The target is a bacteriophage protein with this sequence: MAKKTIRVHTPFNFTSEDGTSQRFETGEHTVDEKVADHWFVTAHSDVTGKAKASADTKEFQAQIDSLTAQLAEKDKAHGELQQSVAEKDQTIADLTAQLATLQAPVTEPAAEGDADGKKPKSADSK

The starting design is a 72-residue minibinder: SKKISLKELKKLIDEIAEIAEKELKKILKMGDEVYQKKADKLLKKLQKAYPDVPEKIIKKVLAKVLKKLISS

Computed backbone of the complex, before any changes:
Amino acid sequence: MAKKTIRVHTPFNFTSEDGTSQRFETGEHTVDEKVADHWFVTAHSDVTGKAKASADTKEFQAQIDSLTAQLAEKDKAHGELQQSVAEKDQTIADLTAQLATLQAPVTEPAAEGDADGKKPKSADSK
Amino acid sequence: SKKISLKELKKLIDEIAEIAEKELKKILKMGDEVYQKKADKLLKKLQKAYPDVPEKIIKKVLAKVLKKLISS
């Protein structure tokens, strides 16, 4: 049976799923891991687990951030699939544009003068 | 795209946090005996209202908001 030590910073009453109620006063309590990990208990306490009181607040914030990052990573995996589709669509669009350029060779734009339809190389080397 | 993107998830989390803050404030005024029971009901209500948000995230948001309210 796994137990954890929690440090309660705000007194509260906790009722387990089986209807058992217990009061947690401020201070350290050794409780079943299932109780220590309950979201309602974690709102009133910090798991000092293998022995940390105030440093655990920073460690718990890091754990919360890590779990949040893990959840975001899973959402990112879904988004990466969407991104991959968008990138393939972009590649298809680029290739289509290249094909259109080859099928309809553009008249040299910007010939300053009246030249139209001329090739970009006007070097008349000869 | 999937029906829940990172952008949508953030929006849903913000909505949940706002609801949680309002409802948990009311629940805190009611006293210890009914407090957890009402908080559990709020969790279940949020799960039903936001089925696309994982329960784990809803629980983290609730715990964080509750911890904030307790310390204030």

All structures and effects on binding described here are computed predictions, not laboratory measurements.

The modeled complex suggests that tryptophan in place of Tyr35 and leucine in place of Ile70 together tighten binding relative to the starting design. Binder Trp35 still lies against target Phe40 and His44, although the tyrosine's hydrogen bond to His44 disappears, and binder Leu70 still meets target Thr10 and His44. Binder Leu43 loses touch with target Trp39. Better nonpolar fit may explain the gain, but neither mutation is tested alone. This variant becomes the template, the best design so far, on which further mutations are made.

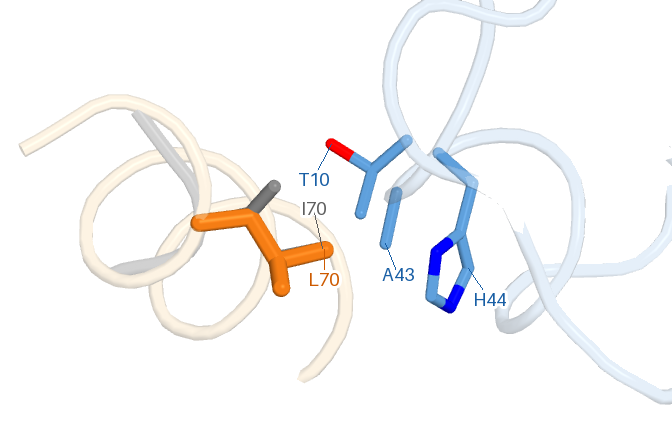
Leucine (orange) in place of Ile70 (gray) near target Thr10, Ala43 and His44 (blue), with the old binder laid onto the new pose. In every panel, a dashed line is a polar contact in that particular model; the description keeps to bonds found in a majority of the models.

Carrying tryptophan in place of Ala39 and tyrosine in place of Ala63, the binder is predicted to be far weaker than the template. Both alanines sit against target Trp39, and Ala39 also meets target Phe40. The variant cannot be placed reliably, possibly because large rings do not fit where methyl groups did.

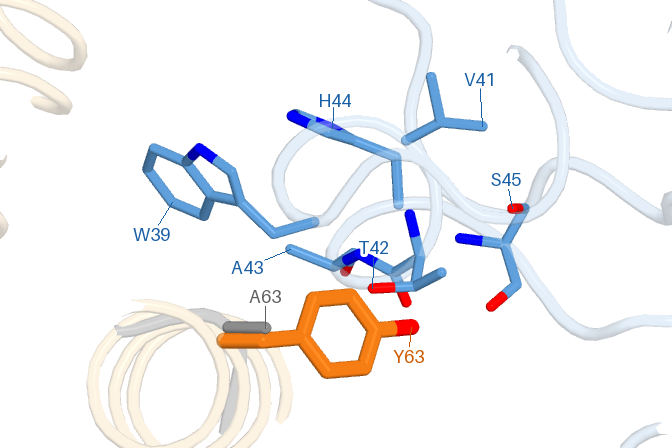
Tyrosine in place of Ala63, laid onto the earlier pose near target Trp39, Thr42 and Ala43.

For methionine in place of Leu6, leucine in place of Lys7, tyrosine in place of Ala39 and arginine in place of Lys67, the computed consequence is much worse binding. In the template, these positions touch target Leu67, Leu71, Trp39 and Asp46, respectively. No dependable arrangement emerges for the variant, so crowding by another ring at binder position 39 is only a suspicion.

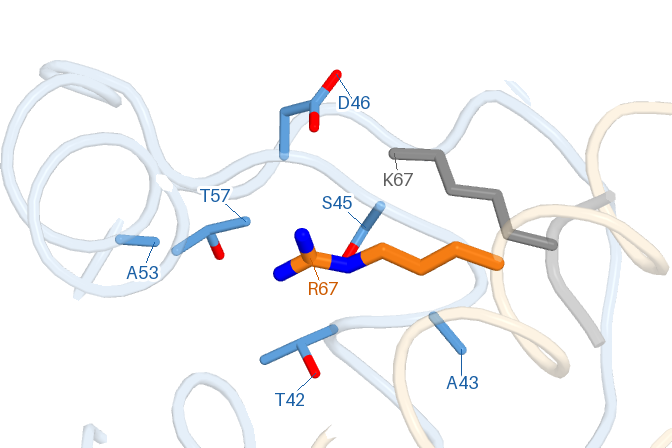
Arginine in place of Lys67, with target Thr42, Ala43, Ser45 and Asp46.

Given histidine in place of Gln36, valine in place of Ala39, glutamate in place of Ala63 and valine in place of Leu70, the binder is expected to bind far less readily. Its placement is uncertain. Template Gln36 rests on target Phe14, Thr15 and Phe40 and hydrogen-bonds to the Thr15 backbone. Disturbing that fit, or adding bulk and charge beside target Trp39, could be costly.

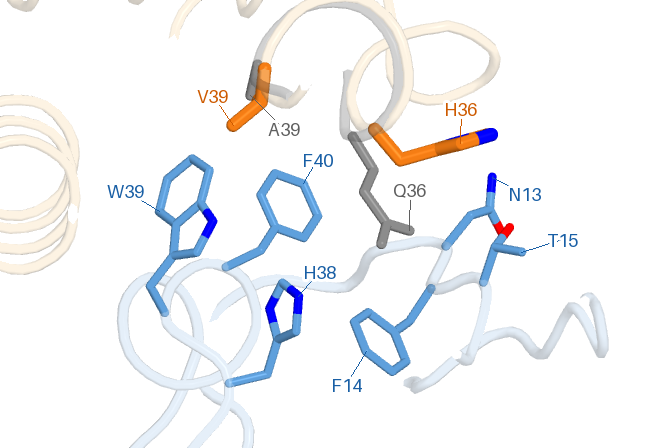
Histidine in place of Gln36 and valine in place of Ala39, laid onto the earlier pose near target Phe14, Thr15, Trp39 and Phe40.

Engineered into the template, phenylalanine in place of Leu24, glutamate in place of Asp40, arginine in place of Lys67 and glutamine in place of Ser72 tighten predicted binding. Binder Phe24 reaches target Trp39, which the leucine did not steadily touch, and binder Leu43 regains that ring. Binder Arg67 keeps the lysine's contact with target Ala43 and salt bridge to Asp46, while its guanidinium group, rich in donors, allows new hydrogen bonds to the target backbone at Thr42 and Ser45. Binder Glu40 only grazes the target and Gln72 makes no lasting contact, so Phe24 and Arg67 are the likelier contributors. All four mutations are carried forward.

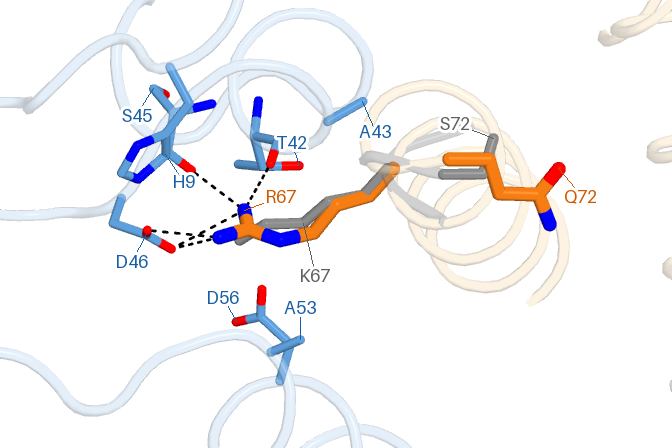
Arginine in place of Lys67 and glutamine in place of Ser72, with target Thr42, Ser45 and Asp46 and the old binder laid onto the new pose.

The modeling suggests that tryptophan in place of Leu43 and serine in place of Leu70 greatly loosen binding. In the template, Leu43 touches target Trp39, and Leu70 covers target Thr10 and His44. The variant has no trustworthy pose, but excess bulk at one site and lost nonpolar surface at the other are plausible causes.

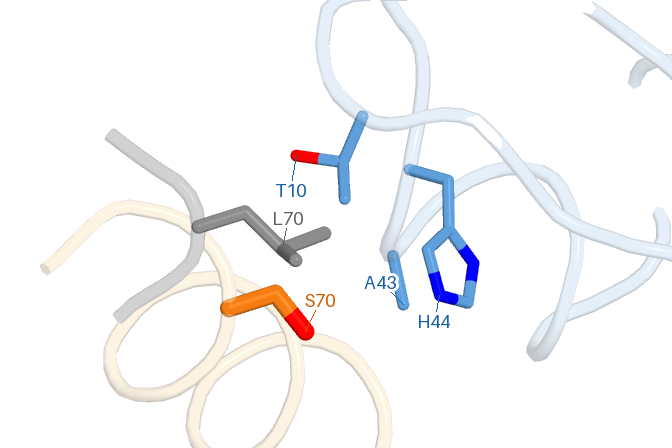
Serine in place of Leu70, with target Thr10, Ala43 and His44.

With methionine in place of Leu62 and valine in place of Arg67, the binder is computed to be much weaker than the template. Binder Met62 stays on target Trp39. Val67 retains only target Ala43, giving up the salt bridge and backbone hydrogen bonds, which is probably the greater loss. The binder also shifts, and its Leu43 leaves target Trp39.

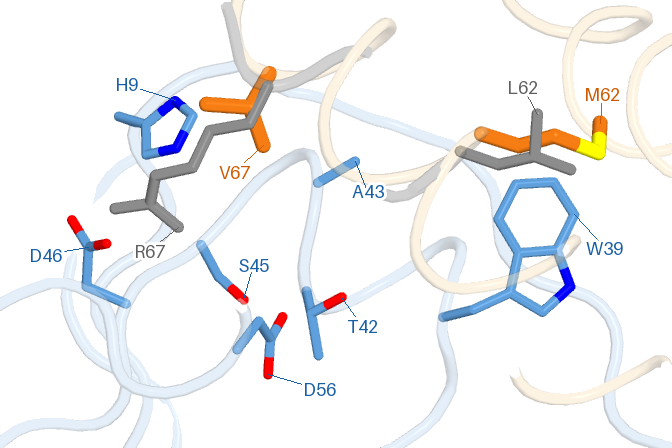
Valine in place of Arg67 and methionine in place of Leu62, with target Trp39, Ala43 and Asp46.

When the mutations are alanine in place of Leu6, isoleucine in place of Val61, phenylalanine in place of Ala63 and arginine in place of Lys64, predicted binding worsens sharply. Binder Ala6, Ile61 and Arg64 gain contacts with target Thr68, Phe60 and Thr57, respectively. However, binder Phe63 lies on target Thr42 and Ala43 instead of Trp39, which binder Leu43 also loses. Disruption around that tryptophan may outweigh the additions.

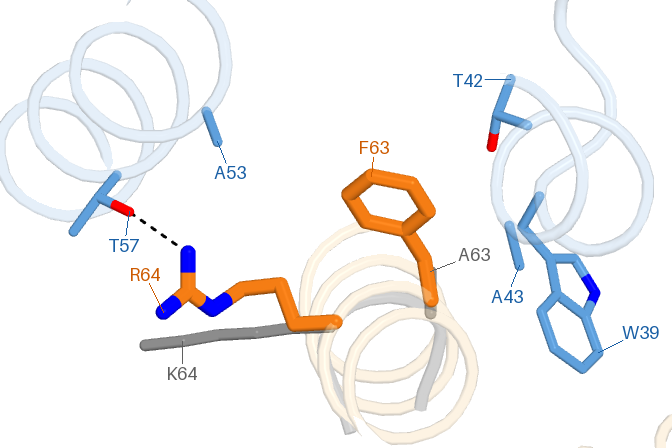
Phenylalanine in place of Ala63 and arginine in place of Lys64, with target Trp39, Thr42, Ala43 and Thr57.

Given serine in place of Lys7 and arginine in place of Lys64, the binder is now expected to bind more readily. Neither lysine has a steady target partner, nor does the serine. Binder Arg64 lies along target Thr57, Phe60 and Gln61 and hydrogen-bonds to Gln61, while binder Leu9 and Lys56 gain target Leu71 and Leu67. Closer engagement of this target helix probably underlies the improvement. Both mutations join the template.

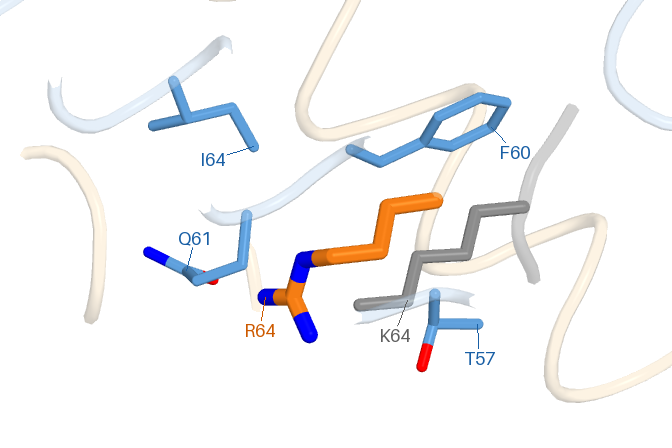
Arginine in place of Lys64, with target Thr57, Phe60, Gln61 and Ile64.

Introduced into this template, methionine in place of Val61 and leucine in place of Arg67 greatly loosen modeled binding. Binder Met61 keeps target Ile64 and adds Phe60. The new leucine touches target His9 and Ala43 but cannot reproduce the arginine's salt bridge or backbone hydrogen bonds, which now extend to target Ser54. The added nonpolar contact apparently fails to compensate.

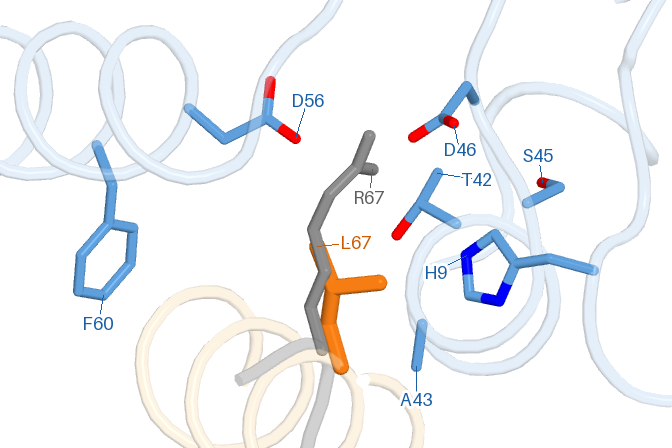
Leucine in place of Arg67, with target His9, Ala43, Asp46 and Phe60.

The modeled complex suggests that asparagine in place of Lys2 and glycine in place of Asp32 loosen binding. Binder position 2 only brushes target Asp75 either way. Gly32 loses the salt bridge to target Arg23, although binder Glu33 takes it up. Binder Leu9, Phe24 and Trp35 also lose target Leu71, Trp39 and Phe40, respectively, perhaps because glycine makes the binder's second helix less stable.

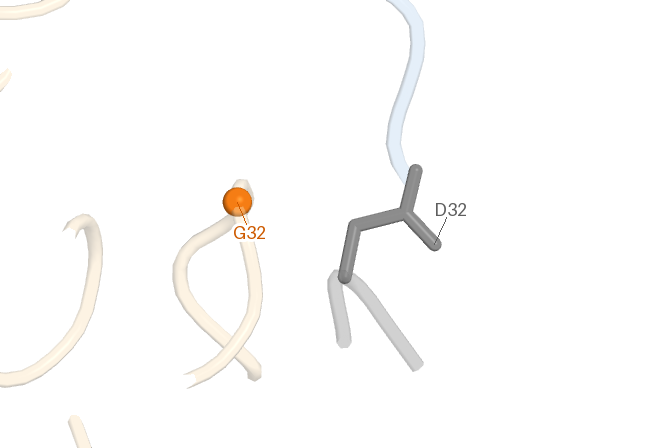
Glycine in place of Asp32, with the old binder laid onto the new pose and no target residue near enough to draw.

Carrying tyrosine in place of Lys59 and phenylalanine in place of Leu62, the binder is predicted to be weaker than the template. Both positions still touch target Trp39, but binder Trp35 loses target His44 and binder Ala39 loses target Phe40. The added rings may nudge the binder's neighboring helix out of its seat.

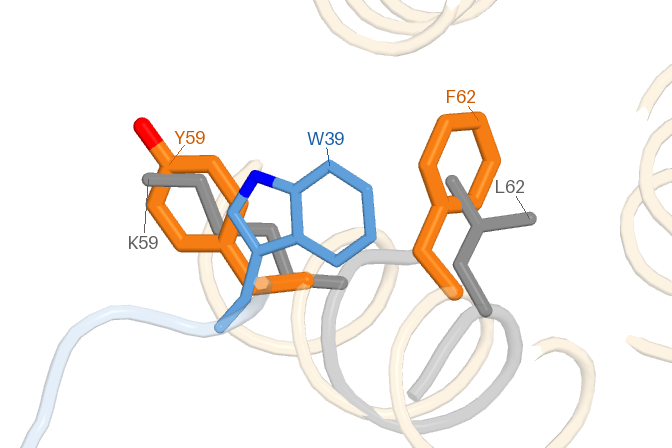
Tyrosine in place of Lys59 and phenylalanine in place of Leu62, with target Trp39.

For alanine in place of Ile4, lysine in place of Leu6, leucine in place of Phe24 and glutamine in place of Arg64, the computed result is worse binding. Binder position 6 keeps target Thr68, but position 4 loses its backbone hydrogen bond to target Asp75 and position 24 loses target Trp39. The glutamine merely skims target Phe60, where the arginine lay along the helix. Any of these losses could contribute.

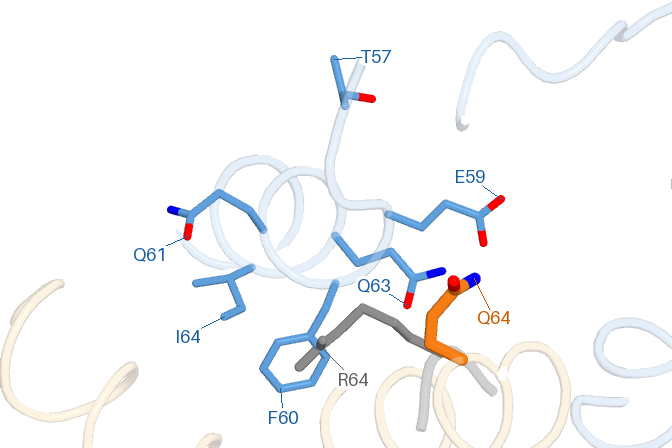
Glutamine in place of Arg64, with target Thr57, Phe60 and Gln61.

Fitted with tyrosine in place of Leu43 and tryptophan in place of Arg67, the binder is expected to bind far less readily. Binder Tyr43 retains little of the leucine's contact with target Trp39. Binder Trp67 hydrogen-bonds to target His9 and the Ser45 backbone but offers no charge to Asp46, so hydrogen bonding alone may not suffice here.

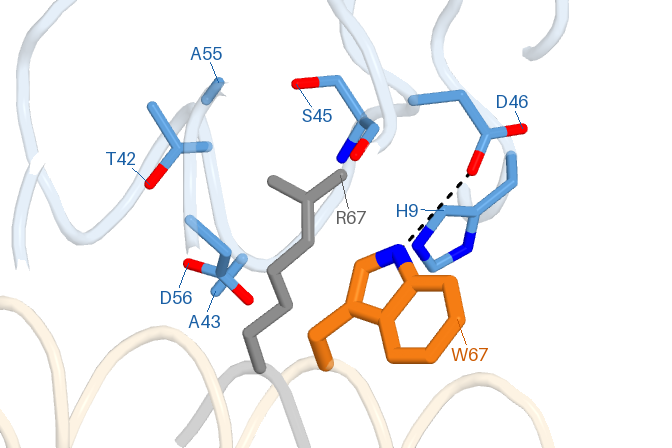
Tryptophan in place of Arg67, with target His9, Ala43, Ser45 and Asp46.

Built into the template, alanine in place of Lys59 and lysine in place of Arg64 sharply loosen predicted binding. Binder Ala59 still touches target Trp39, but Lys64 finds no steady partner, and binder Leu9 and Lys56 lose target Leu71 and Leu67. Positive charge alone seems insufficient at binder position 64, although the shorter side chain at 59 may share responsibility.

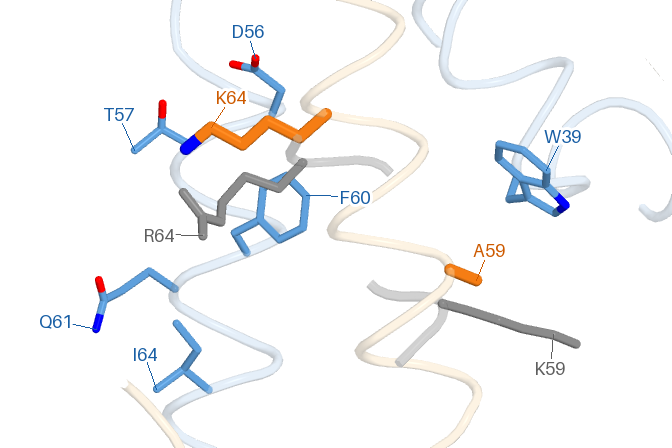
Lysine in place of Arg64 and alanine in place of Lys59, with target Trp39, Thr57, Phe60 and Gln61.

The modeled complex suggests that glycine in place of Asp32, glutamate in place of Lys59 and lysine in place of both Arg64 and Arg67 greatly loosen binding. Binder Glu59 stays on target Trp39, while positions 32 and 64 lose their partners. Binder Lys67 keeps target Ala43, Ser45 and Asp46 but loses Thr42, Ser54 and Phe60. The pose moves and binder Trp35 leaves target Phe40 and His44, so the damage is probably distributed.

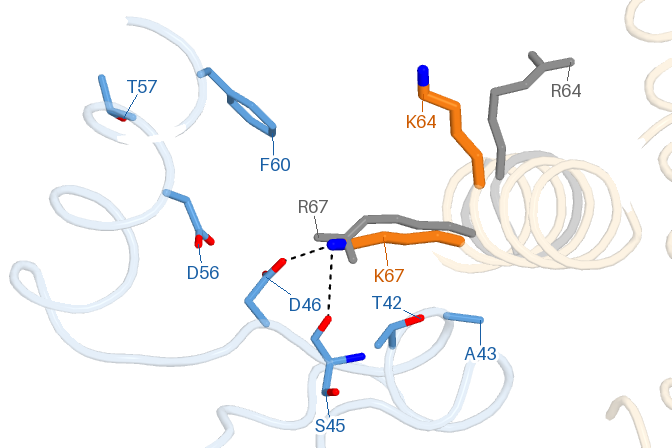
Lysine in place of both Arg67 and Arg64, with target Thr42, Ser45, Asp46, Thr57 and Phe60.

With tyrosine in place of Pro54 and phenylalanine in place of Arg67, the binder is predicted to be far weaker than the template. The proline rests on target Leu71, whereas the tyrosine hardly reaches target Leu67. The phenylalanine meets target His9 and Ala43 without the arginine's polar bonds, and binder Leu9 and Lys56 lose their hold on the target helix. Both mutations may contribute.

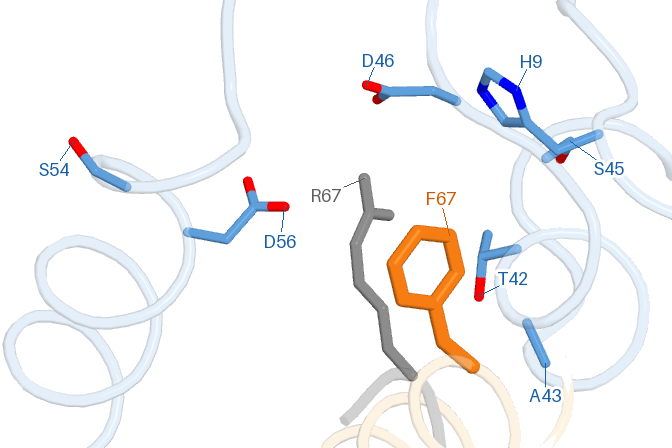
Phenylalanine in place of Arg67, with target His9, Ala43, Ser45 and Asp46.

The best design overall, predicted to bind far better than the start, carries Ser7, Phe24, Trp35, Glu40, Arg64, Arg67, Leu70 and Gln72: SKKISLSELKKLIDEIAEIAEKEFKKILKMGDEVWQKKAEKLLKKLQKAYPDVPEKIIKKVLARVLRKLLSQ

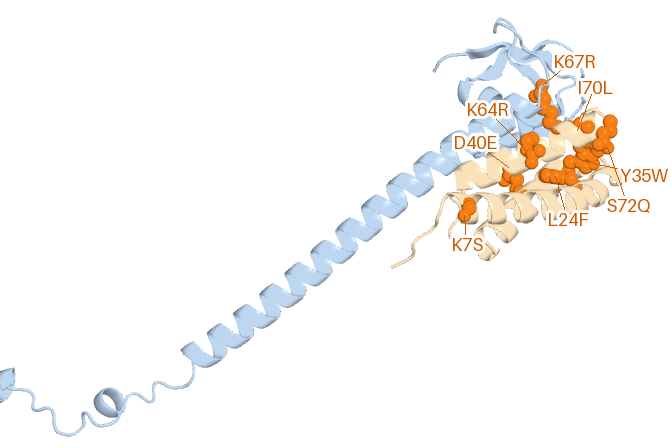
The final complex, with the target pale blue, the binder pale orange and side chains that differ from the start as orange spheres.

The predictions favor a binder that surrounds target Trp39 and Phe40 with closely fitted nonpolar surface: small alanines at binder positions 39 and 63, bordered by Phe24, Leu43, Leu62, Leu66 and the long side chain of Lys59. Binder Trp35 and Leu70 cover target His44, while binder Gln36 and Asp32 supply polar partners for the target's Thr15 backbone and Arg23. Arginine is favored at binder position 67, to pair with target Asp46 and the nearby backbone, and at 64, to lie along target Thr57, Phe60 and Gln61. Nonpolar binder residues, including Leu9, Ile13, Pro54, Ile57 and Val61, follow that target helix from Ile64 to Leu71.

The predictions disfavor variants with larger residues at binder positions 39 or 63, aromatic rings at 43, 59 or 62, glycine at 32, smaller residues at 70, or either arginine replaced. Because every variant combines mutations, these individual preferences remain inferences.